# Minibinder designs against a bacterial response regulator transcription factor

Target sequence: MCNIKCIIVEDEPLAVKVLEAYIADVPFLELTGTFKDALLATEYMRHHRPDLIFLDIHLPRLKGMAFLRTLAQPPAVIVTTAYHQYAVEGFELNITDYLLKPFAFERFLQAVNKVNAATPANMHAEKPGNDASFVFLDVQHKKVKIWFADLVYIESQREYIKVVTSKGTYLTKVGTHEMEAILPGHLFKRVHRSFIIALNKIESYSAESLEVGGVSIPIGRAYKESFEKLSR

Starting binder sequence: SIYEIAEELGRAMMEGDYRRARRYKQQFRQQFRNLSFEEIDDLMDEVQERGEEEGHPVYDYMLIIIISMIMEVAANQ

Here is the predicted structure of the unmutated complex.
């Protein structure tokens, strides 16, 4: 059960102690290193591959973080900061979360659960539907509610899109590009000109294809690099 | 300059002007892909130095933006 290897990059001893205590209380986290600067963390990462970094952006020097760009399987990053929640929550960034110091355990757990939810082994669809969580599609002159949690994959067929869910399959007259724009990008990924899949429903994958909902779906040549960096 | 684009992106994010932020993010992405490791680290160093000198929140946004783009490029490589 201890599956997510994490490191702390933080130079304030009290902040480190808070993170260490919180990590110890989360059974799926394993702390493998604590570093006072980014260069020490980078040297560690030359020989070790953590799954998650807690990074204080107020370190005296962030030099060395460019190294992450070279990793085929980069870790998730949770930023810690002294400022209030940034007004960027509706703006898509490739950071897992932001923790405003001082943060409560519950806020810490919420952030690390985002990392756990992104792994293929995680399956609890506990997301409160507050922001989300469905779309209405036109199906045979009706509006049909499709919950994102039920959606498995989408297949483009000539004039229609097949929407495959755990509760049924639907045909709707929407383009693949339009559908891609509707679906939350952190939950769904286009892997082929004709396929969009739910990331949390992938059963297995290779360089050439993936299995979702009991179906083998090819990964298009143009989509291989994007998919490889997201799914591992 | 890429520094100026990152600053404008950070300011747009601070102001909640997401249309402008998306526009600057696209410009930033286009130039960022051409930077070497050294150039990325130098950019972060410059932002940190300005942040220590001035203390303005925009510099934190800029650091987050740079880190986010490092992760975006890594995910797409």
């Amino acid at each position: 059960m201890c599956n997510i290897k994490c490191i702390i990059v933080e130079d304030e001893p009290l902040a480190v102690k808070v993170l260490e205590a919180y990590i110890a209380d989360v059974p799926f986290l394993e702390l493998t290193g604590t570093f006072k600067d980014a260069l020490l963390a980078t040297e560690y990462m030359r020989h070790h591959r953590p799954d998650l970094i807690f990074l204080d952006i107020h370190l005296p020097r962030l030099k060395g973080m460019a190294f992450l760009r070279t990793l085929a399987q980069p870790p998730a990053v949770i930023v810690t900061t002294a400022y209030h929640q940034y007004a960027v929550e509706g703006f898509e960034l490739n950071i897992t979360d932001y923790l405003l110091k001082p943060f409560a355990f519950e806020r810490f757990l919420q952030a690390v659960n985002k990392v756990n939810a992104a792994t293929p082994a995680n399956m609890h669809a506990e997301k409160p539907g507050n922001d989300a969580s469905f779309v209405f599609l036109d199906v045979q002159h009706k509006k049909v509610k499709i919950w994102f949690a039920d959606l498995v994959y989408i297949e483009s067929q000539r004039e229609y899109i097949k929407v495959v869910t755990s509760k049924g399959t639907y045909l709707t007259k929407v383009g693949t590009h339009e559908m891609e724009a509707i679906l939350p990008g952190h939950l769904f990924k286009r892997v082929h000109r004709s396929f969009i899949i739910a990331l949390n429903k992938i059963e297995s994958y290779s360089a050439e294809s993936l299995e979702v909902g009991g179906v083998s779906i090819p990964i298009g040549r143009a989509y291989k690099e994007s998919f490889e960096k997201l799914s591992r | 300059s890429i520094y100026e684009i990152a600053e404008e992106l950070g300011r747009a994010m601070m102001e909640g002007d997401y249309r402008r932020a998306r526009r600057y993010k696209q410009q930033f992405r286009q130039q960022f892909r051409n930077l070497s490791f050294e150039e990325i680290d130098d950019l972060m160093d410059e932002v940190q130095e300005r942040g220590e000198e001035e203390g303005h929140p925009v510099y934190d946004y800029m650091l987050i933006i740079i880190i986010s783009m490092i992760m975006e490029v890594a995910a797409n490589q």

All structures and binding outcomes here were predicted by computation, and none was measured.

## Design 1: Asp60Pro

In the starting binder, the first parent, Asp60 of helix 4 touched target Ile57, Tyr83 and Tyr86 and hydrogen-bonded to His58 and Tyr86. Changing it to proline left the predicted hold neither tighter nor looser. Proline kept only the Tyr83 contact, suggesting that the hydrogen bonds contributed little. The parent stayed.

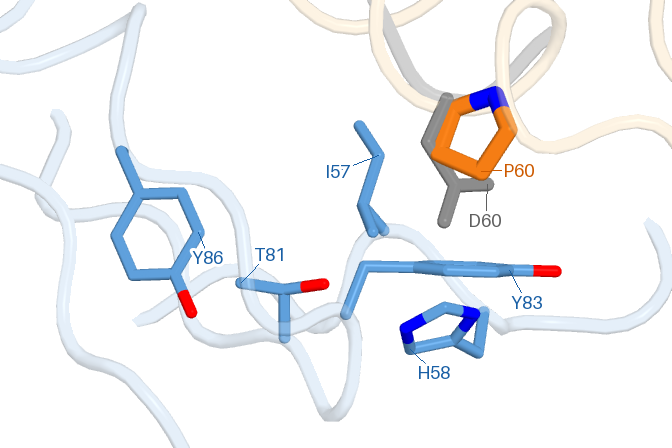
Asp60Pro, with the old side chain gray, the new one orange, and target residues including Ile57, His58, Tyr83 and Tyr86 blue. Each close-up shows one of several predicted models, with close polar atoms joined by dashes; some don't hold up in repeat predictions, and the text doesn't count them.

## Design 2: Met71Asn

Binder Met71, in helix 4, lay against target Leu68, Pro74, Val77 and Asn94. Predicted affinity after Met71Asn was reduced, and the change was dropped. Asparagine made only a backbone hydrogen bond to Asn94, probably being too polar for this largely hydrophobic pocket.

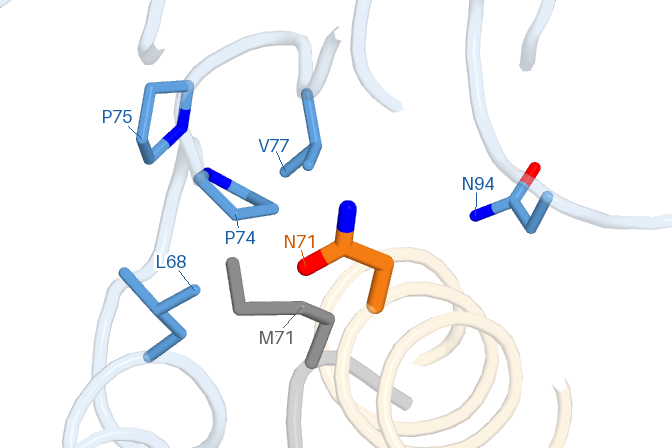
Met71Asn beside target Leu68, Pro74, Val77 and Asn94.

## Design 3: Met71Leu

Leucine next replaced the same methionine in that pocket. The result was a tighter predicted binder, which became the parent. Leu71 touched target Leu68, Val77 and Asn94 but no longer Pro74. Contacts alone did not explain the gain; leucine, being less flexible, may have settled into the pocket at a lower entropic cost.

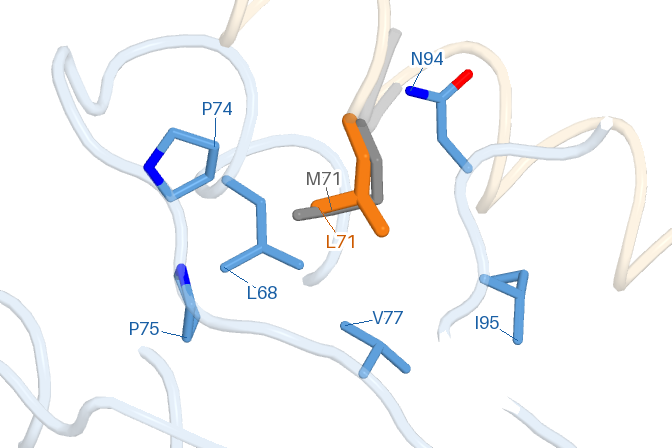
Met71Leu among target Leu68, Pro74, Val77 and Asn94.

## Design 4: Tyr18Phe

Tyr18, in binder helix 2, rested on target Gly90 and Phe91. Set against the parent, the phenylalanine variant was indistinguishable in computed binding and was not kept. Its ring held both contacts, so the hydroxyl appeared dispensable.

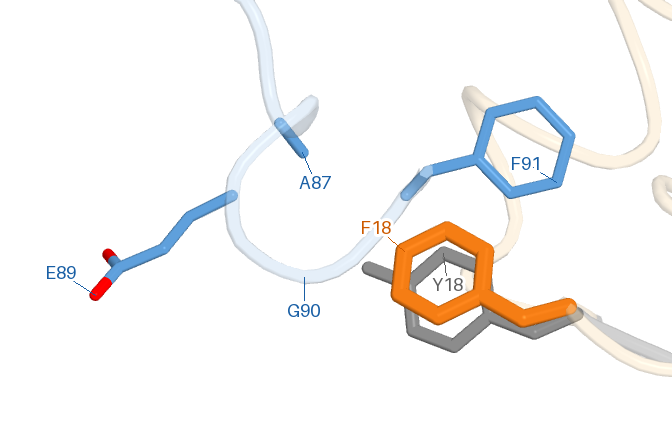
Tyr18Phe near target Gly90 and Phe91.

## Design 5: Phe37Leu

Phe37, in binder helix 3, met Ala66, Arg69 and Thr70 along a target helix. Phe37Leu was predicted to enhance affinity and joined Met71Leu in the new parent. Leucine touched the same residues, leaving the reason uncertain. A smaller aliphatic side chain may have fitted the helix surface more easily than a rigid ring.

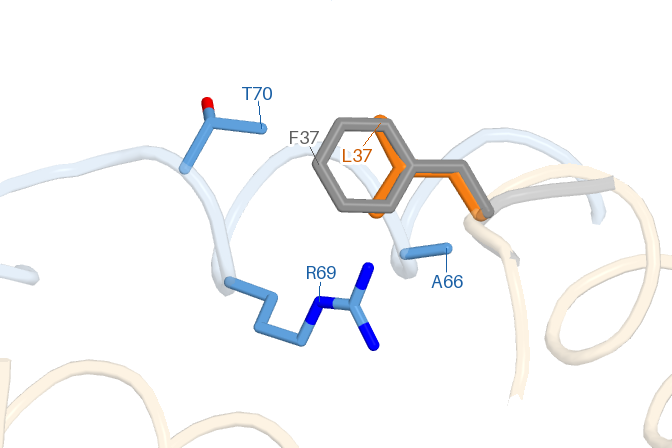
Phe37Leu by target Ala66, Arg69 and Thr70, with the old binder overlaid on the new pose.

## Design 6: Tyr18Phe

In this parent, binder Tyr18 only grazed target Gly90. The change to phenylalanine neither tightened nor loosened the modelled hold. Phe18 sat against target Gly90 and Phe91, but the fuller contact apparently added little, and tyrosine stayed.

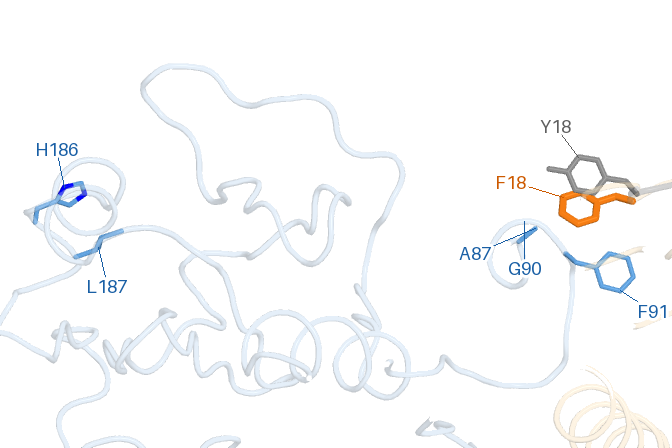
Tyr18Phe alongside target Ala87, Gly90 and Phe91.

## Design 7: Ile64Val

Binder Ile64, in helix 4, contacted target Ile57. Expected affinity after Ile64Val was unchanged, and the parent stood. Valine still reached Ile57, so a shorter branched side chain seemed sufficient for this hydrophobic contact.

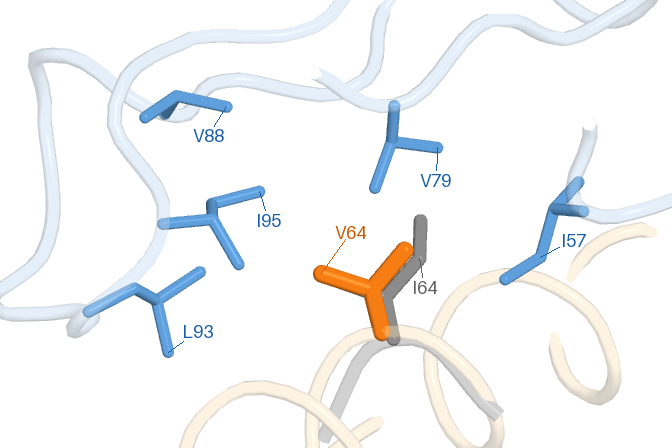
Ile64Val amid target Ile57, Val88, Leu93 and Ile95.

## Design 8: Glu72Tyr

Tyrosine replaced Glu72 of binder helix 4, which leaned on target Asn94. The resulting binder was modelled to be as tight as the parent and was set aside. Tyr72 also met Asn94, suggesting that this contact did not depend on a negative charge.

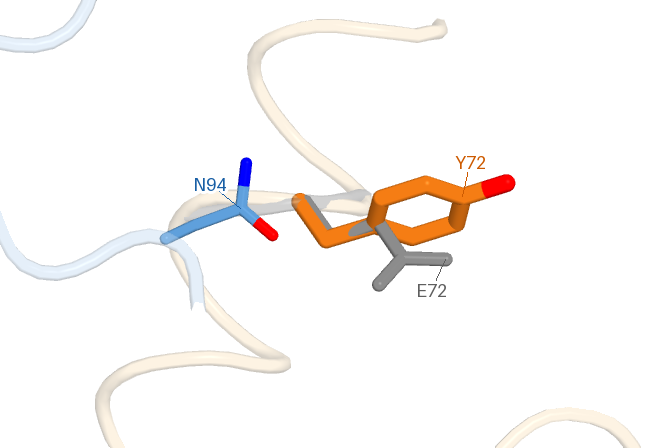
Glu72Tyr beside target Asn94, with the old binder superimposed on the new pose.

## Design 9: Met44Ile

Met44, in binder helix 3, touched target Met65. Predicted binding of the isoleucine variant could not be distinguished from the parent's. Ile44 contacted target Leu62 instead, plausibly an even trade of hydrophobic partners. Methionine was retained.

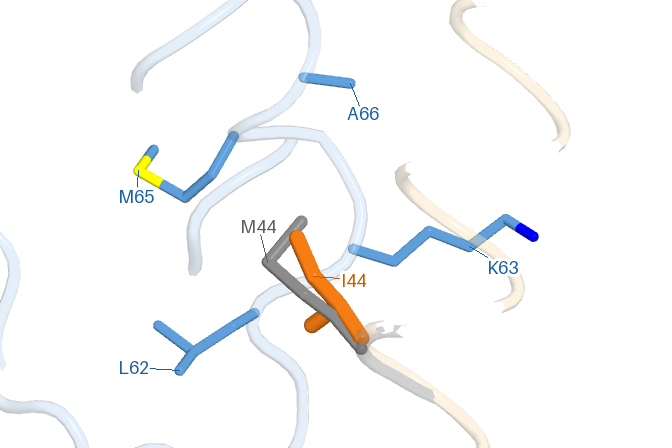
Met44Ile near target Leu62 and Met65.

## Design 10: Leu35Tyr

Leu35, in a binder loop, hydrogen-bonded through its backbone to target Arg69. Leu35Tyr was predicted to preserve affinity and was not adopted. Tyrosine made the same bond, presumably because a main-chain interaction depends little on the side chain.

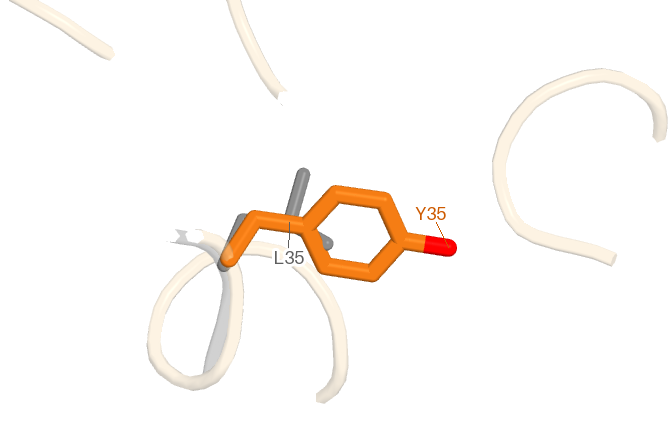
Leu35Tyr, with no target residue near enough to show.

## Design 11: Met13Phe

Met13, in binder helix 1, lay on target Val88 and Phe91. With phenylalanine there, the computed hold was neither tighter nor looser, and the parent remained. Phe13 touched target Phe91 and Leu93, while binder Leu9 and Lys25 lost their packing against Phe91. The gains and losses may have cancelled.

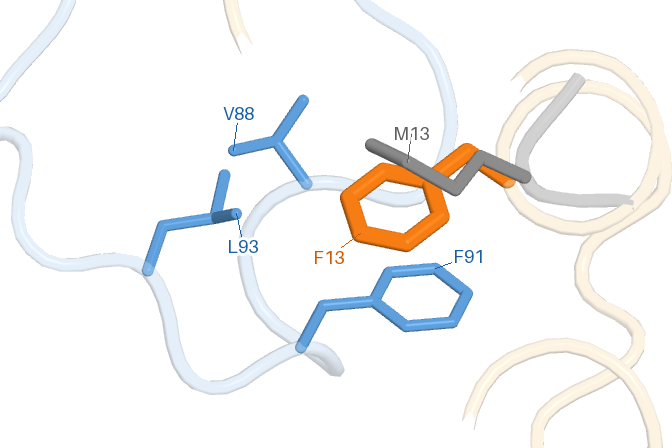
Met13Phe with target Val88, Phe91 and Leu93.

## Design 12: Ile70Val

Binder Ile70, in helix 4, sat against target Leu68 and Arg69. Predicted affinity after Ile70Val was unchanged. Valine kept both contacts, so the extra methyl group probably did little. The change was not carried forward.

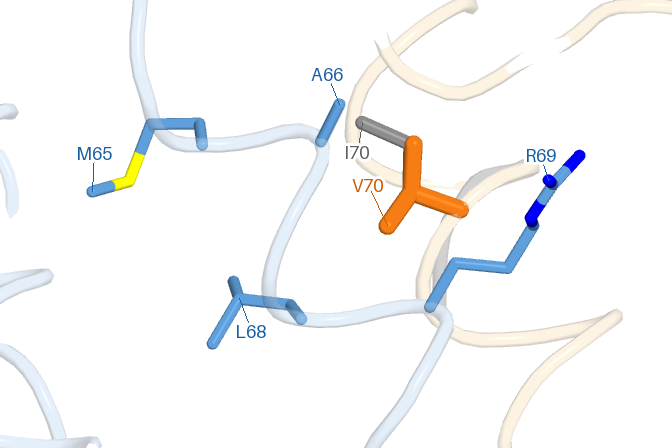
Ile70Val next to target Leu68 and Arg69.

## Design 13: Leu71Tyr

Tyrosine replaced binder Leu71, which contacted target Leu68, Val77 and Asn94. The result was a far looser predicted binder than the parent and was discarded. Tyr71 touched target Leu68, Pro74, Pro75 and Val77 and hydrogen-bonded to the Pro75 backbone. Elsewhere, binder Ile67 lost contact with target Ile95, and binder Gln77 lost its hydrogen bond to the target Arg69 backbone. The bulky ring may have disturbed the seating of helix 4, and the new bond may not have repaid the cost of stripping water from the hydroxyl.

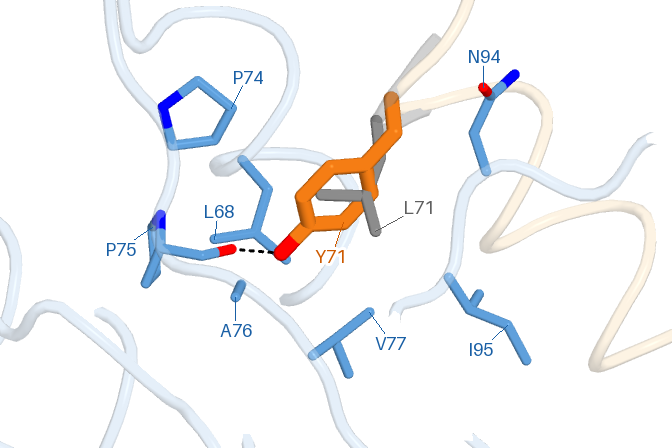
Leu71Tyr among target Leu68, Pro74, Pro75, Val77 and Asn94.

## Design 14: Asp60Pro

In the current parent, binder Asp60 touched target Ile57 and Tyr83 and hydrogen-bonded to His58. The proline variant again matched its parent in modelled binding and was left aside. Pro60 kept only Tyr83. A new hydrogen bond from binder Gln48 to the backbone of the target's own Pro60 may have offset any loss.

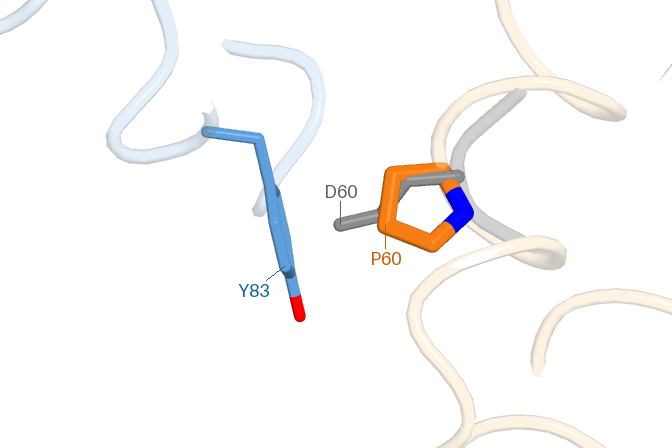
Asp60Pro by target Tyr83, with the old binder placed on the new pose.

## Design 15: Arg19Met

Arg19, in binder helix 2, had no consistent contact with the target. Arg19Met was predicted to preserve affinity, and arginine stayed. Methionine found no lasting partner either, which likely explained why removing the charge made no difference.

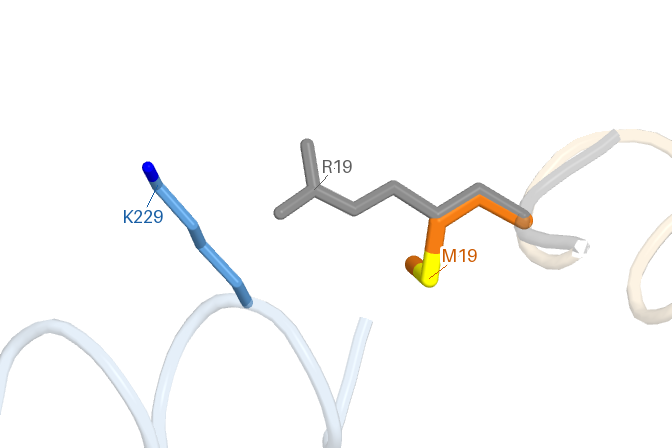
Arg19Met and target Lys229, with the old binder overlaid on the new pose.

## Design 16: Asp45Glu

Asp45, in binder helix 3, only brushed target Arg61 and Lys63. Lengthening it to glutamate made the predicted hold neither tighter nor looser, so the parent stood. Glu45 formed a salt bridge with Arg61, but competition from water and the cost of ordering flexible side chains may have erased the benefit.

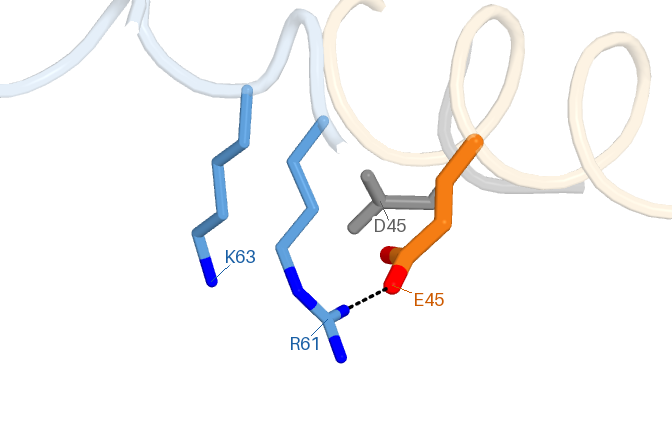
Asp45Glu near target Arg61 and Lys63.

## Design 17: Leu71Phe

Phenylalanine took the place of binder Leu71, which lay against target Leu68, Val77 and Asn94. Computed affinity was reduced, and leucine stayed. Phe71 touched target Leu68, Pro74, Pro75 and Val77, and its backbone hydrogen-bonded to Asn94. Binder Ile67 shifted from target Ile95 to Leu55. As with tyrosine, the ring was probably too bulky; the smaller loss suggested that tyrosine's hydroxyl had carried a further penalty.

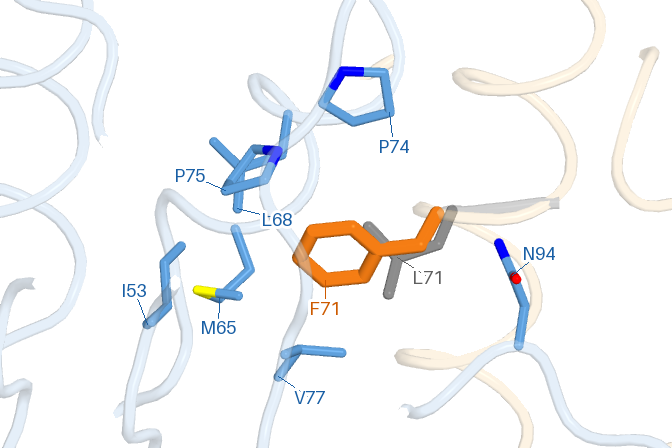
Leu71Phe amid target Leu68, Pro74, Pro75, Val77 and Asn94.

## Final design: Phe37Leu+Met71Leu

The best design carried Phe37Leu+Met71Leu. It was predicted to bind far better than the starting binder, and its interface was modelled with confidence.

Final binder sequence: SIYEIAEELGRAMMEGDYRRARRYKQQFRQQFRNLSLEEIDDLMDEVQERGEEEGHPVYDYMLIIIISMILEVAANQ

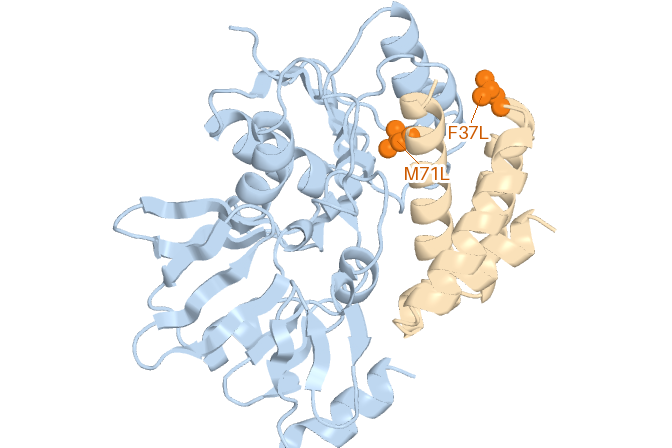
The whole final complex, with the target pale blue, the binder pale orange and the Phe37Leu+Met71Leu side chains as orange spheres.

## What the predictions favored

The predictions favored medium-sized aliphatic side chains at binder positions 71 and 37. At 71, facing target Leu68, Val77 and Asn94, leucine beat methionine. At 37, against target Ala66, Arg69 and Thr70, leucine beat phenylalanine.

Nonpolar contacts made up much of the remaining modelled interface. Binder Leu9, Met13 and Ala21 gathered around target Phe91, while binder Met44, Leu63, Ile64, Ile67 and Ile70 met target Met65, Leu62, Ile57, Ile95 and Leu68, respectively. Hydrophobic swaps at 13, 44, 64 and 70 were tolerated without gain. The binder's polar Lys25, Asp41, Gln48 and Ser68 hydrogen-bonded to the target backbone, although no design tested their importance.

The predictions argued against asparagine or an aromatic ring at 71, especially tyrosine, and did not reward an added salt bridge at 45. Side-chain fit appeared to matter more than extra contacts.